The target is a putative endolysin protein, or possibly one domain of it. The binding site spans strands, loops and helices, mixing charged side chains with aromatic and aliphatic patches.

Target sequence: MKHFKLSEFCQSKTAKDHGIDMTPPARVKASLEALVVNVLDPLREAVGKPIAVSSGYRPEKLNELIGGAATSQHSLGQAADINIGGMAPKQVCELIIKLGLPFDQLIMEFGRWTHVSYGPRNRRQVLTAKSVNGRTVYTPGL

Starting minibinder, 63 residues long: DVEEEYVRLFERELAKLGPEYATPFEAEKFLEMFLAMVRYLGMTLEQAEAYLRDEVESFRSAR

Folding the sequences together gives this model.
Amino acid sequence: MKHFKLSEFCQSKTAKDHGIDMTPPARVKASLEALVVNVLDPLREAVGKPIAVSSGYRPEKLNELIGGAATSQHSLGQAADINIGGMAPKQVCELIIKLGLPFDQLIMEFGRWTHVSYGPRNRRQVLTAKSVNGRTVYTPGL
Amino acid sequence: DVEEEYVRLFERELAKLGPEYATPFEAEKFLEMFLAMVRYLGMTLEQAEAYLRDEVESFRSAR
Repeated sequence: MKHFKLSEFCQSKTAKDHGIDMTPPARVKASLEALVVNVLDPLREAVGKPIAVSSGYRPEKLNELIGGAATSQHSLGQAADINIGGMAPKQVCELIIKLGLPFDQLIMEFGRWTHVSYGPRNRRQVLTAKSVNGRTVYTPGL
Repeated sequence: DVEEEYVRLFERELAKLGPEYATPFEAEKFLEMFLAMVRYLGMTLEQAEAYLRDEVESFRSAR
């Protein structure tokens, strides 16, 4: 991992406030390392500026507490929510695609951050998440 | 703690959107995103306030 520390993916104010242990198990560490090496390090090198990680590993307790999907790849250490200063989330998504970086899911979430995942399948699914009548709706594309 | 000043700023600026702006999940994720941007860019409170006001206007424009 060239540009990231594991700790950047294991931080949550909500977890801190609720006493939730953010220590990643070995399988989660391995998944995060794969995500960084294959996706986030190359992206960081291409943009030449820091990538803010707002969410990485979400233990099942934390994911349930915040209302995340039960099948969330964050709970497997396979996903990160990111932003890059000076770039809209759509622009970040478009750059990841343009660079040909591998991913399982690439989601522009609520117009506010980019969710990118990497794991065994790497389907290259591109989605937009929006709130519709208090529910999250995923649509194909950006 | 310095982080709490930013959390209070976040809460104040988001209150301007009203109760219909986001689900609890979206609001929680927006808070985490904001705090990450503050840390990574080294934002002052003034810069963070400007950032949040731009984000609030983007919410209103998208609706």

All structures here, and all verdicts on whether a mutation helps, harms or preserves binding, are computed rather than measured. Residues belong to the binder unless marked as the target's.

## Candidate 1

Does the variant with Val7 to Ala and Met33 to His bind more tightly than the starting design?

Prediction: Yes, it is expected to bind more tightly. His33 keeps methionine's packing against target Arg112 and Trp113 and adds hydrogen bonds to target Asn83 and the Arg112 backbone, a plausible source of the gain. Ala7 only grazes target Lys13, and Lys29 loses both a repulsion and a salt bridge. Both mutations enter the current lead.

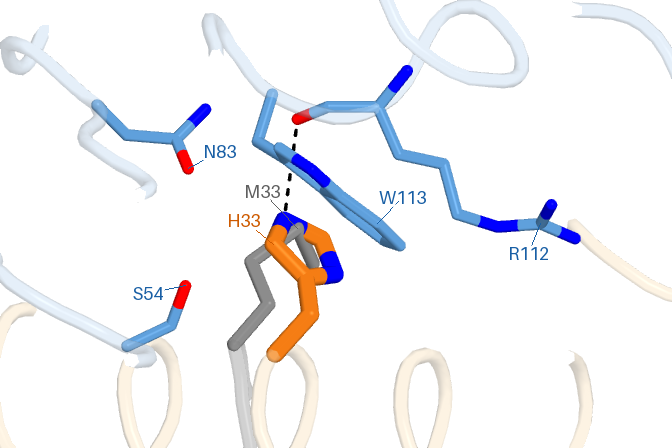
Met33 to His, with the old side chain gray, the new one orange, and target Asn83, Arg112 and Trp113 blue. These views use one predicted model apiece and draw its polar contacts as dashes; the text follows the consensus of the predictions, so the two can differ.

## Candidate 2

How does the variant with Glu32 to Tyr and Glu55 to Asp compare with the current lead?

Prediction: Its computed affinity falls far short. Glu32 hydrogen-bonds to target Ser12 and the neighbouring backbone, while Glu55 pairs with target Arg112. The variant has no reliable bound arrangement, so its contacts are unknown.

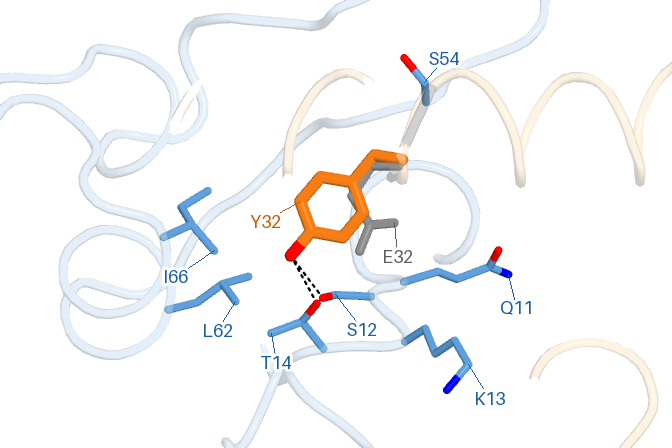
Glu32 to Tyr beside target Ser12, Lys13 and Thr14.

## Candidate 3

Does Phe25 to Tyr strengthen the binder's hold?

Prediction: No, modelled binding gets much weaker, and the binder cannot be placed with confidence. Phe25 lies against target Ile66, Gly67 and Gly68, where an added hydroxyl may be hard to accommodate.

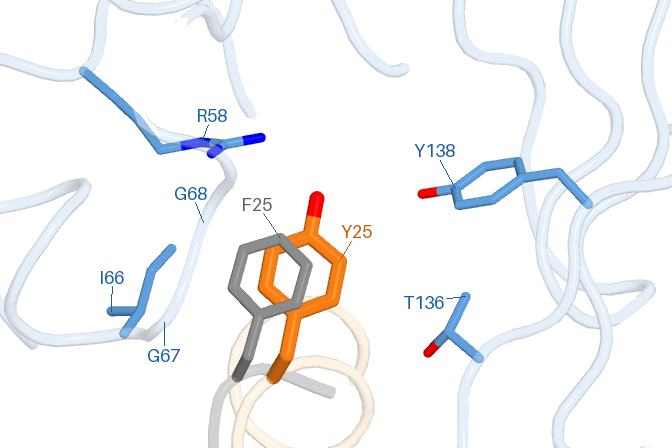
Phe25 to Tyr near target Ile66, Gly67 and Gly68.

## Candidate 4

With Glu28 to Val and Leu35 to Phe, is binding tighter?

Prediction: No, it is predicted to be far weaker. Glu28 hydrogen-bonds to target Thr14 and touches target Ile66, and Leu35 rests on target Lys13. Short, branched valine may fit poorly, but no dependable complex emerges to show this.

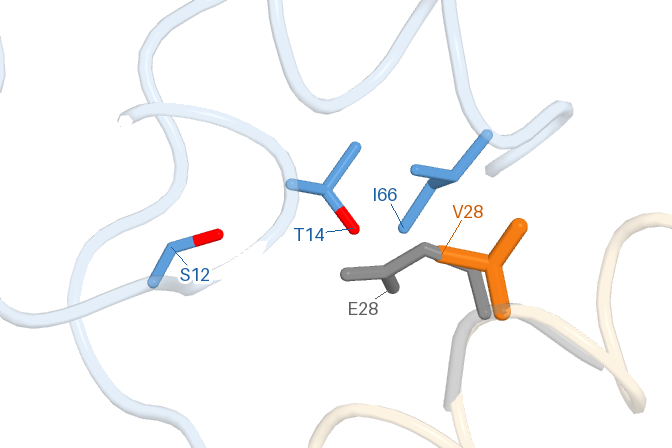
Glu28 to Val beside target Thr14 and Ile66.

## Candidate 5

How does affinity fare with Lys29 to Ala and Leu35 to Phe?

Prediction: In the model it falls below the current lead's. Ala29 still touches target Trp113 but gives up lysine's salt bridge to target Glu109, which may explain the drop. Phe35 meets target Lys13 as leucine does, while Phe30 loses its aromatic contacts.

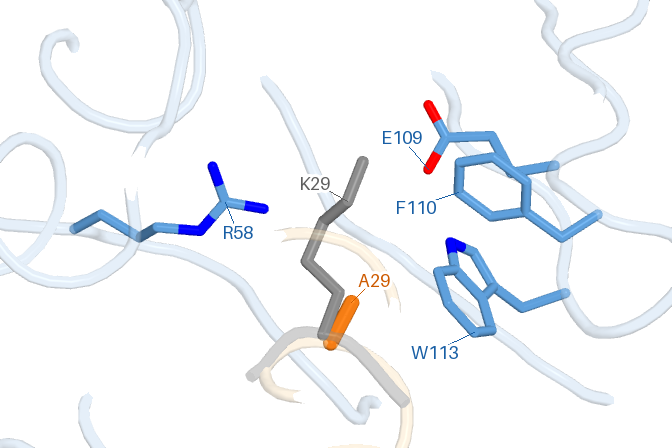
Lys29 to Ala among target Glu109, Phe110 and Trp113.

## Candidate 6

Do Thr23 to Ser and Ala62 to Glu strengthen the hold on the target?

Prediction: Yes, computed binding strengthens greatly. Ala62 has no lasting contact, whereas Glu62 forms a salt bridge with target Arg112. Ser23 retains little of threonine's contact with target Gly134. The new charge pair is a likely contributor, though neither mutation is tested alone. Both join the current lead.

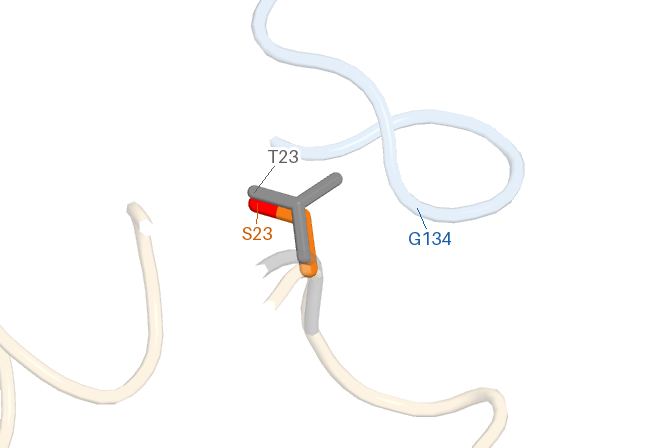
Thr23 to Ser next to target Gly134.

## Candidate 7

Does the variant with Glu4 to Gln and Phe30 to Met bind more tightly?

Prediction: No, expected binding is much weaker. Gln4 reduces a salt bridge with target Lys13 to a hydrogen bond. Phe30 spans target Phe110, Arg112 and Trp113, but Met30 reaches only the tryptophan. Glu26 also loses its hydrogen bonds to target Thr136.

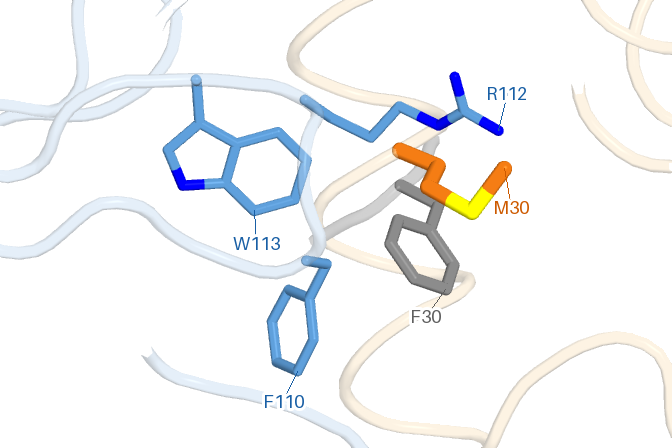
Phe30 to Met with target Phe110, Arg112 and Trp113.

## Candidate 8

How does the Phe59 to Asp variant compare in affinity?

Prediction: It outperforms the current lead in the model. Packing against target Arg112 becomes a salt bridge, suggesting that this arginine prefers an opposite charge here to a ring. Tyr21 gains a hydrogen bond to the same arginine, while Glu62 loses its bridge to it. Asp59 is carried forward.

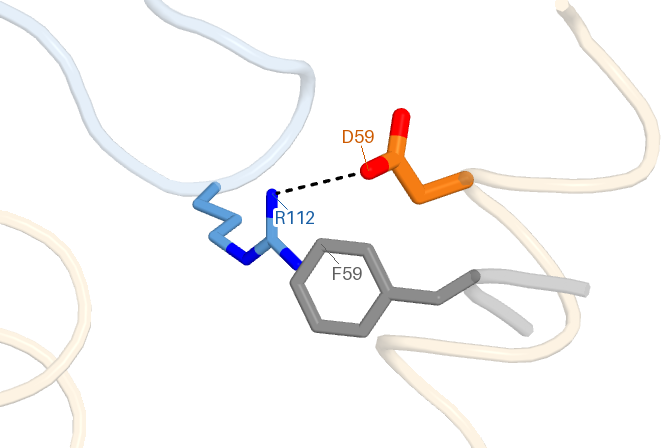
Phe59 to Asp beside target Arg112.

## Candidate 9

Do Glu4 to Arg and Glu32 to Gln strengthen binding?

Prediction: No, predicted binding stays roughly where it is. Arg4 gives up the salt bridge to target Lys13 but also removes a repulsion with target Asp17, so the effects may cancel. Gln32 loses a hydrogen bond to the target Lys13 backbone and only brushes that region. Neither mutation is kept.

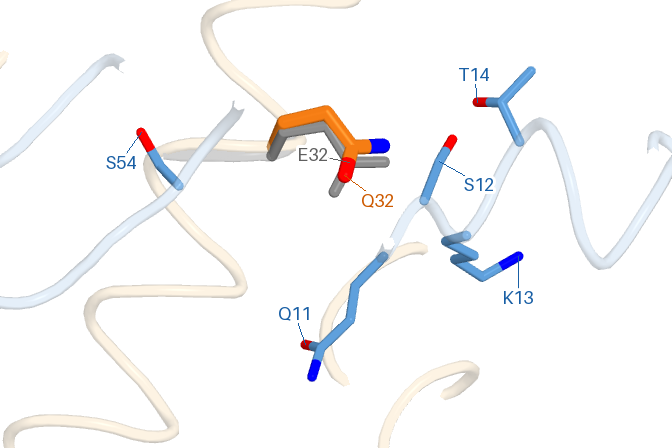
Glu32 to Gln near target Ser12, Lys13 and Thr14.

## Candidate 10

Is binding tighter with Phe25 to Trp and Glu28 to Met?

Prediction: No, computed binding is essentially unchanged. Trp25 still covers target Ile66 and Gly68. Met28 loses the hydrogen bond to target Thr14 but keeps the packing there and on target Ile66, which may be enough. The current lead stands.

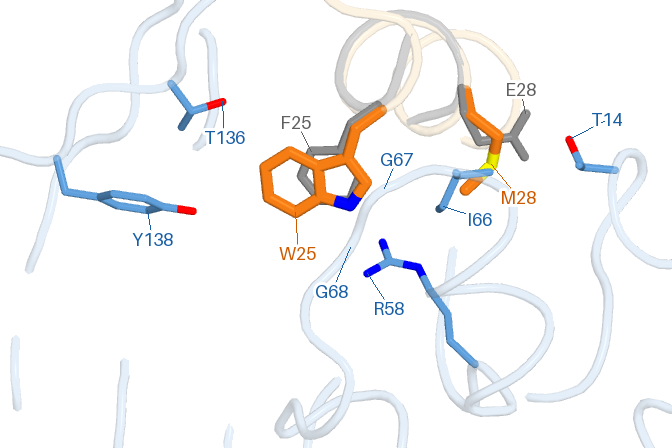
Phe25 to Trp and Glu28 to Met with target Thr14, Ile66 and Gly68.

## Candidate 11

How does the variant with Phe25 to Leu and His33 to Phe measure up?

Prediction: Its modelled affinity is far lower. Phe33 keeps histidine's neighbours but cannot hydrogen-bond to target Asn83, and Leu25 loses touch with target Gly67. Lys29 also sits near the like-charged target Arg58. Either mutation could be responsible.

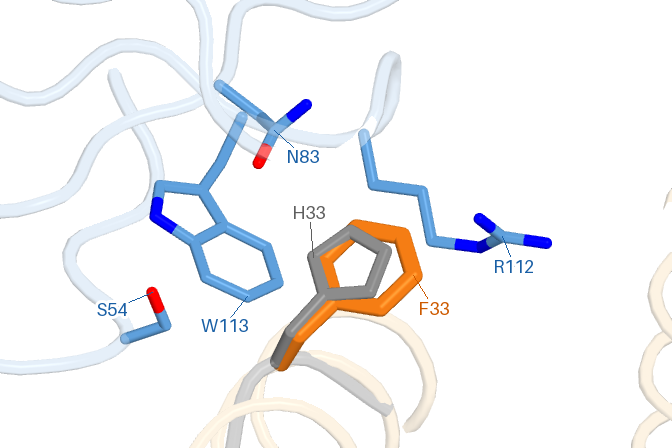
His33 to Phe among target Asn83, Arg112 and Trp113.

## Candidate 12

Do Ala7 to Gly and Arg63 to Lys improve the binder's grip?

Prediction: No, binding is expected to weaken sharply. Ala7 now rests against target Lys13, which Gly7 hardly reaches, and Lys63 loses a faint contact with target Ser131. These small changes do not explain so large a drop, though glycine may destabilize the binder's first helix.

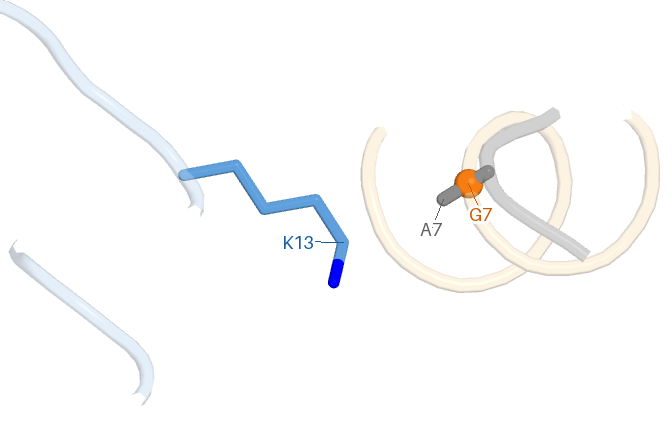
Ala7 to Gly beside target Lys13.

## Candidate 13

Does the variant with Glu26 to Asp and Asp59 to Tyr bind more tightly?

Prediction: No, computed binding is far weaker, with no trustworthy placement. Glu26 hydrogen-bonds to target Ser131 and Thr136, which the shorter aspartate may not reach. Tyrosine also lacks the charge that pairs Asp59 with target Arg112.

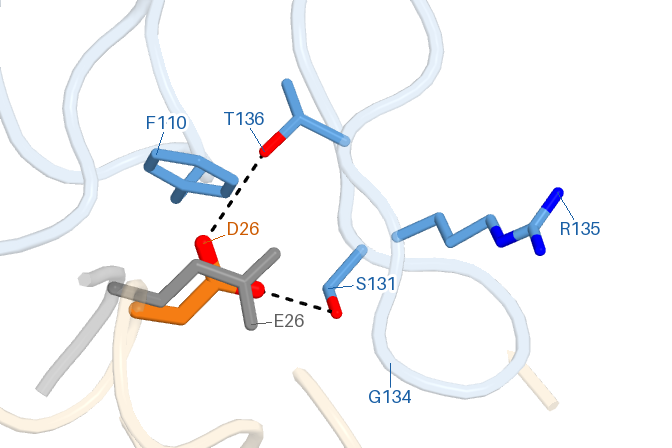
Glu26 to Asp near target Phe110, Ser131 and Thr136.

## Candidate 14

How does the Glu28 to Asn variant compare with the current lead?

Prediction: Its predicted affinity falls short. Asn28 keeps the hydrogen bond to target Thr14 and the contact with target Ile66, but no longer packs against the threonine. Since methionine is tolerated here alongside Trp25, length and packing may matter more than the hydrogen bond.

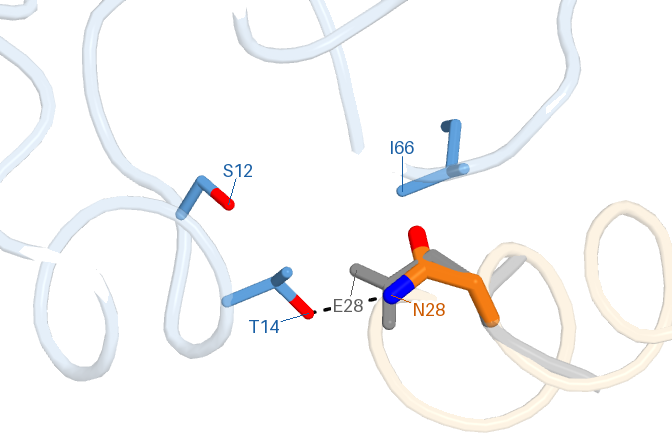
Glu28 to Asn beside target Thr14 and Ile66.

## Candidate 15

Do Ala7 to Glu and Ala36 to Tyr strengthen the hold?

Prediction: No, modelled binding gets much weaker, and the bound arrangement is uncertain. Ala7 sits against target Lys13 and Ala36 against target Ser54. Larger side chains may not fit at one or both spots.

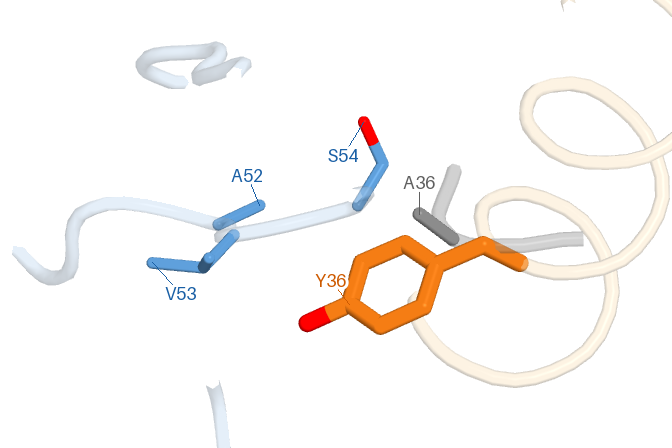
Ala36 to Tyr near target Ala52, Val53 and Ser54.

## Candidate 16

With Glu20 to Trp and Lys29 to Glu, is binding tighter?

Prediction: No, it is predicted to be far weaker. Glu29 gains a salt bridge to target Arg58 but loses the one to target Glu109, and is probably repelled by target Asp81 and Glu109. Trp20 loses glutamate's faint loop contacts, and Glu26 no longer bonds to target Thr136.

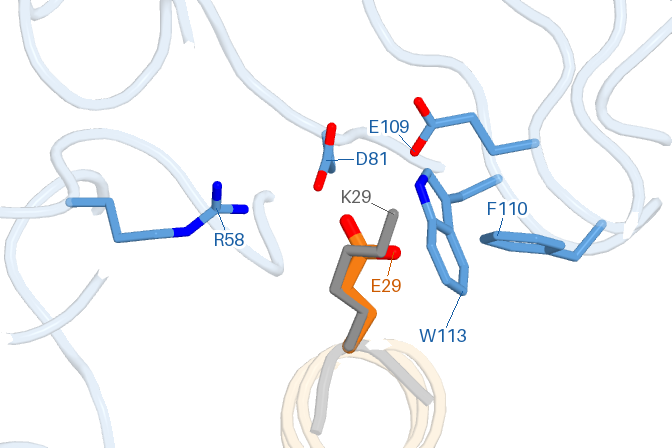
Lys29 to Glu among target Arg58, Asp81 and Glu109.

## The overall best

Candidate 8 is the best design, with far stronger predicted binding than the start. It carries Val7 to Ala, Thr23 to Ser, Met33 to His, Phe59 to Asp and Ala62 to Glu.

Final sequence: DVEEEYARLFERELAKLGPEYASPFEAEKFLEHFLAMVRYLGMTLEQAEAYLRDEVESDRSER

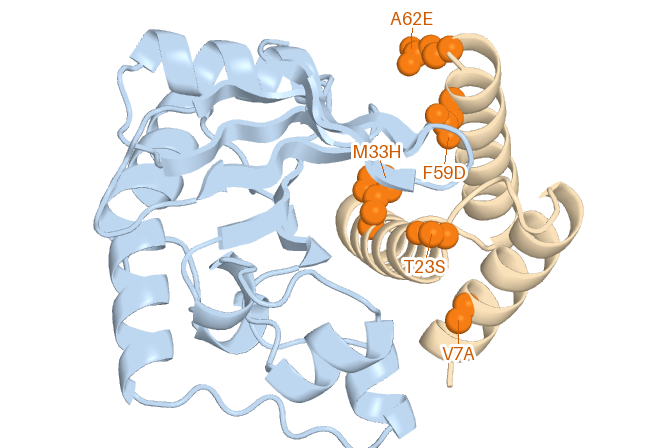
The final complex, with the target pale blue, the binder pale orange and the side chains that differ from the start as orange spheres.

## What does this target want from a binder?

The predictions favor an interface carried by the binder's second helix. Phe25 covers the target's Ile66 patch, Phe30 meets target Phe110 and Trp113, and His33 combines packing with a hydrogen bond to target Asn83. They also favor long side chains at 26 and 28, as glutamate supplies, and a positive Lys29 facing target Glu109. On the third helix, acidic Glu55 and Asp59 suit target Arg112.

Single mutations argue against tyrosine at 25 and asparagine at 28. Paired mutations argue, less specifically, against shortening Glu26, removing or reversing the charge at 29, methionine at 30, tyrosine at 32, phenylalanine at 33, bulk at 36 and glycine at 7.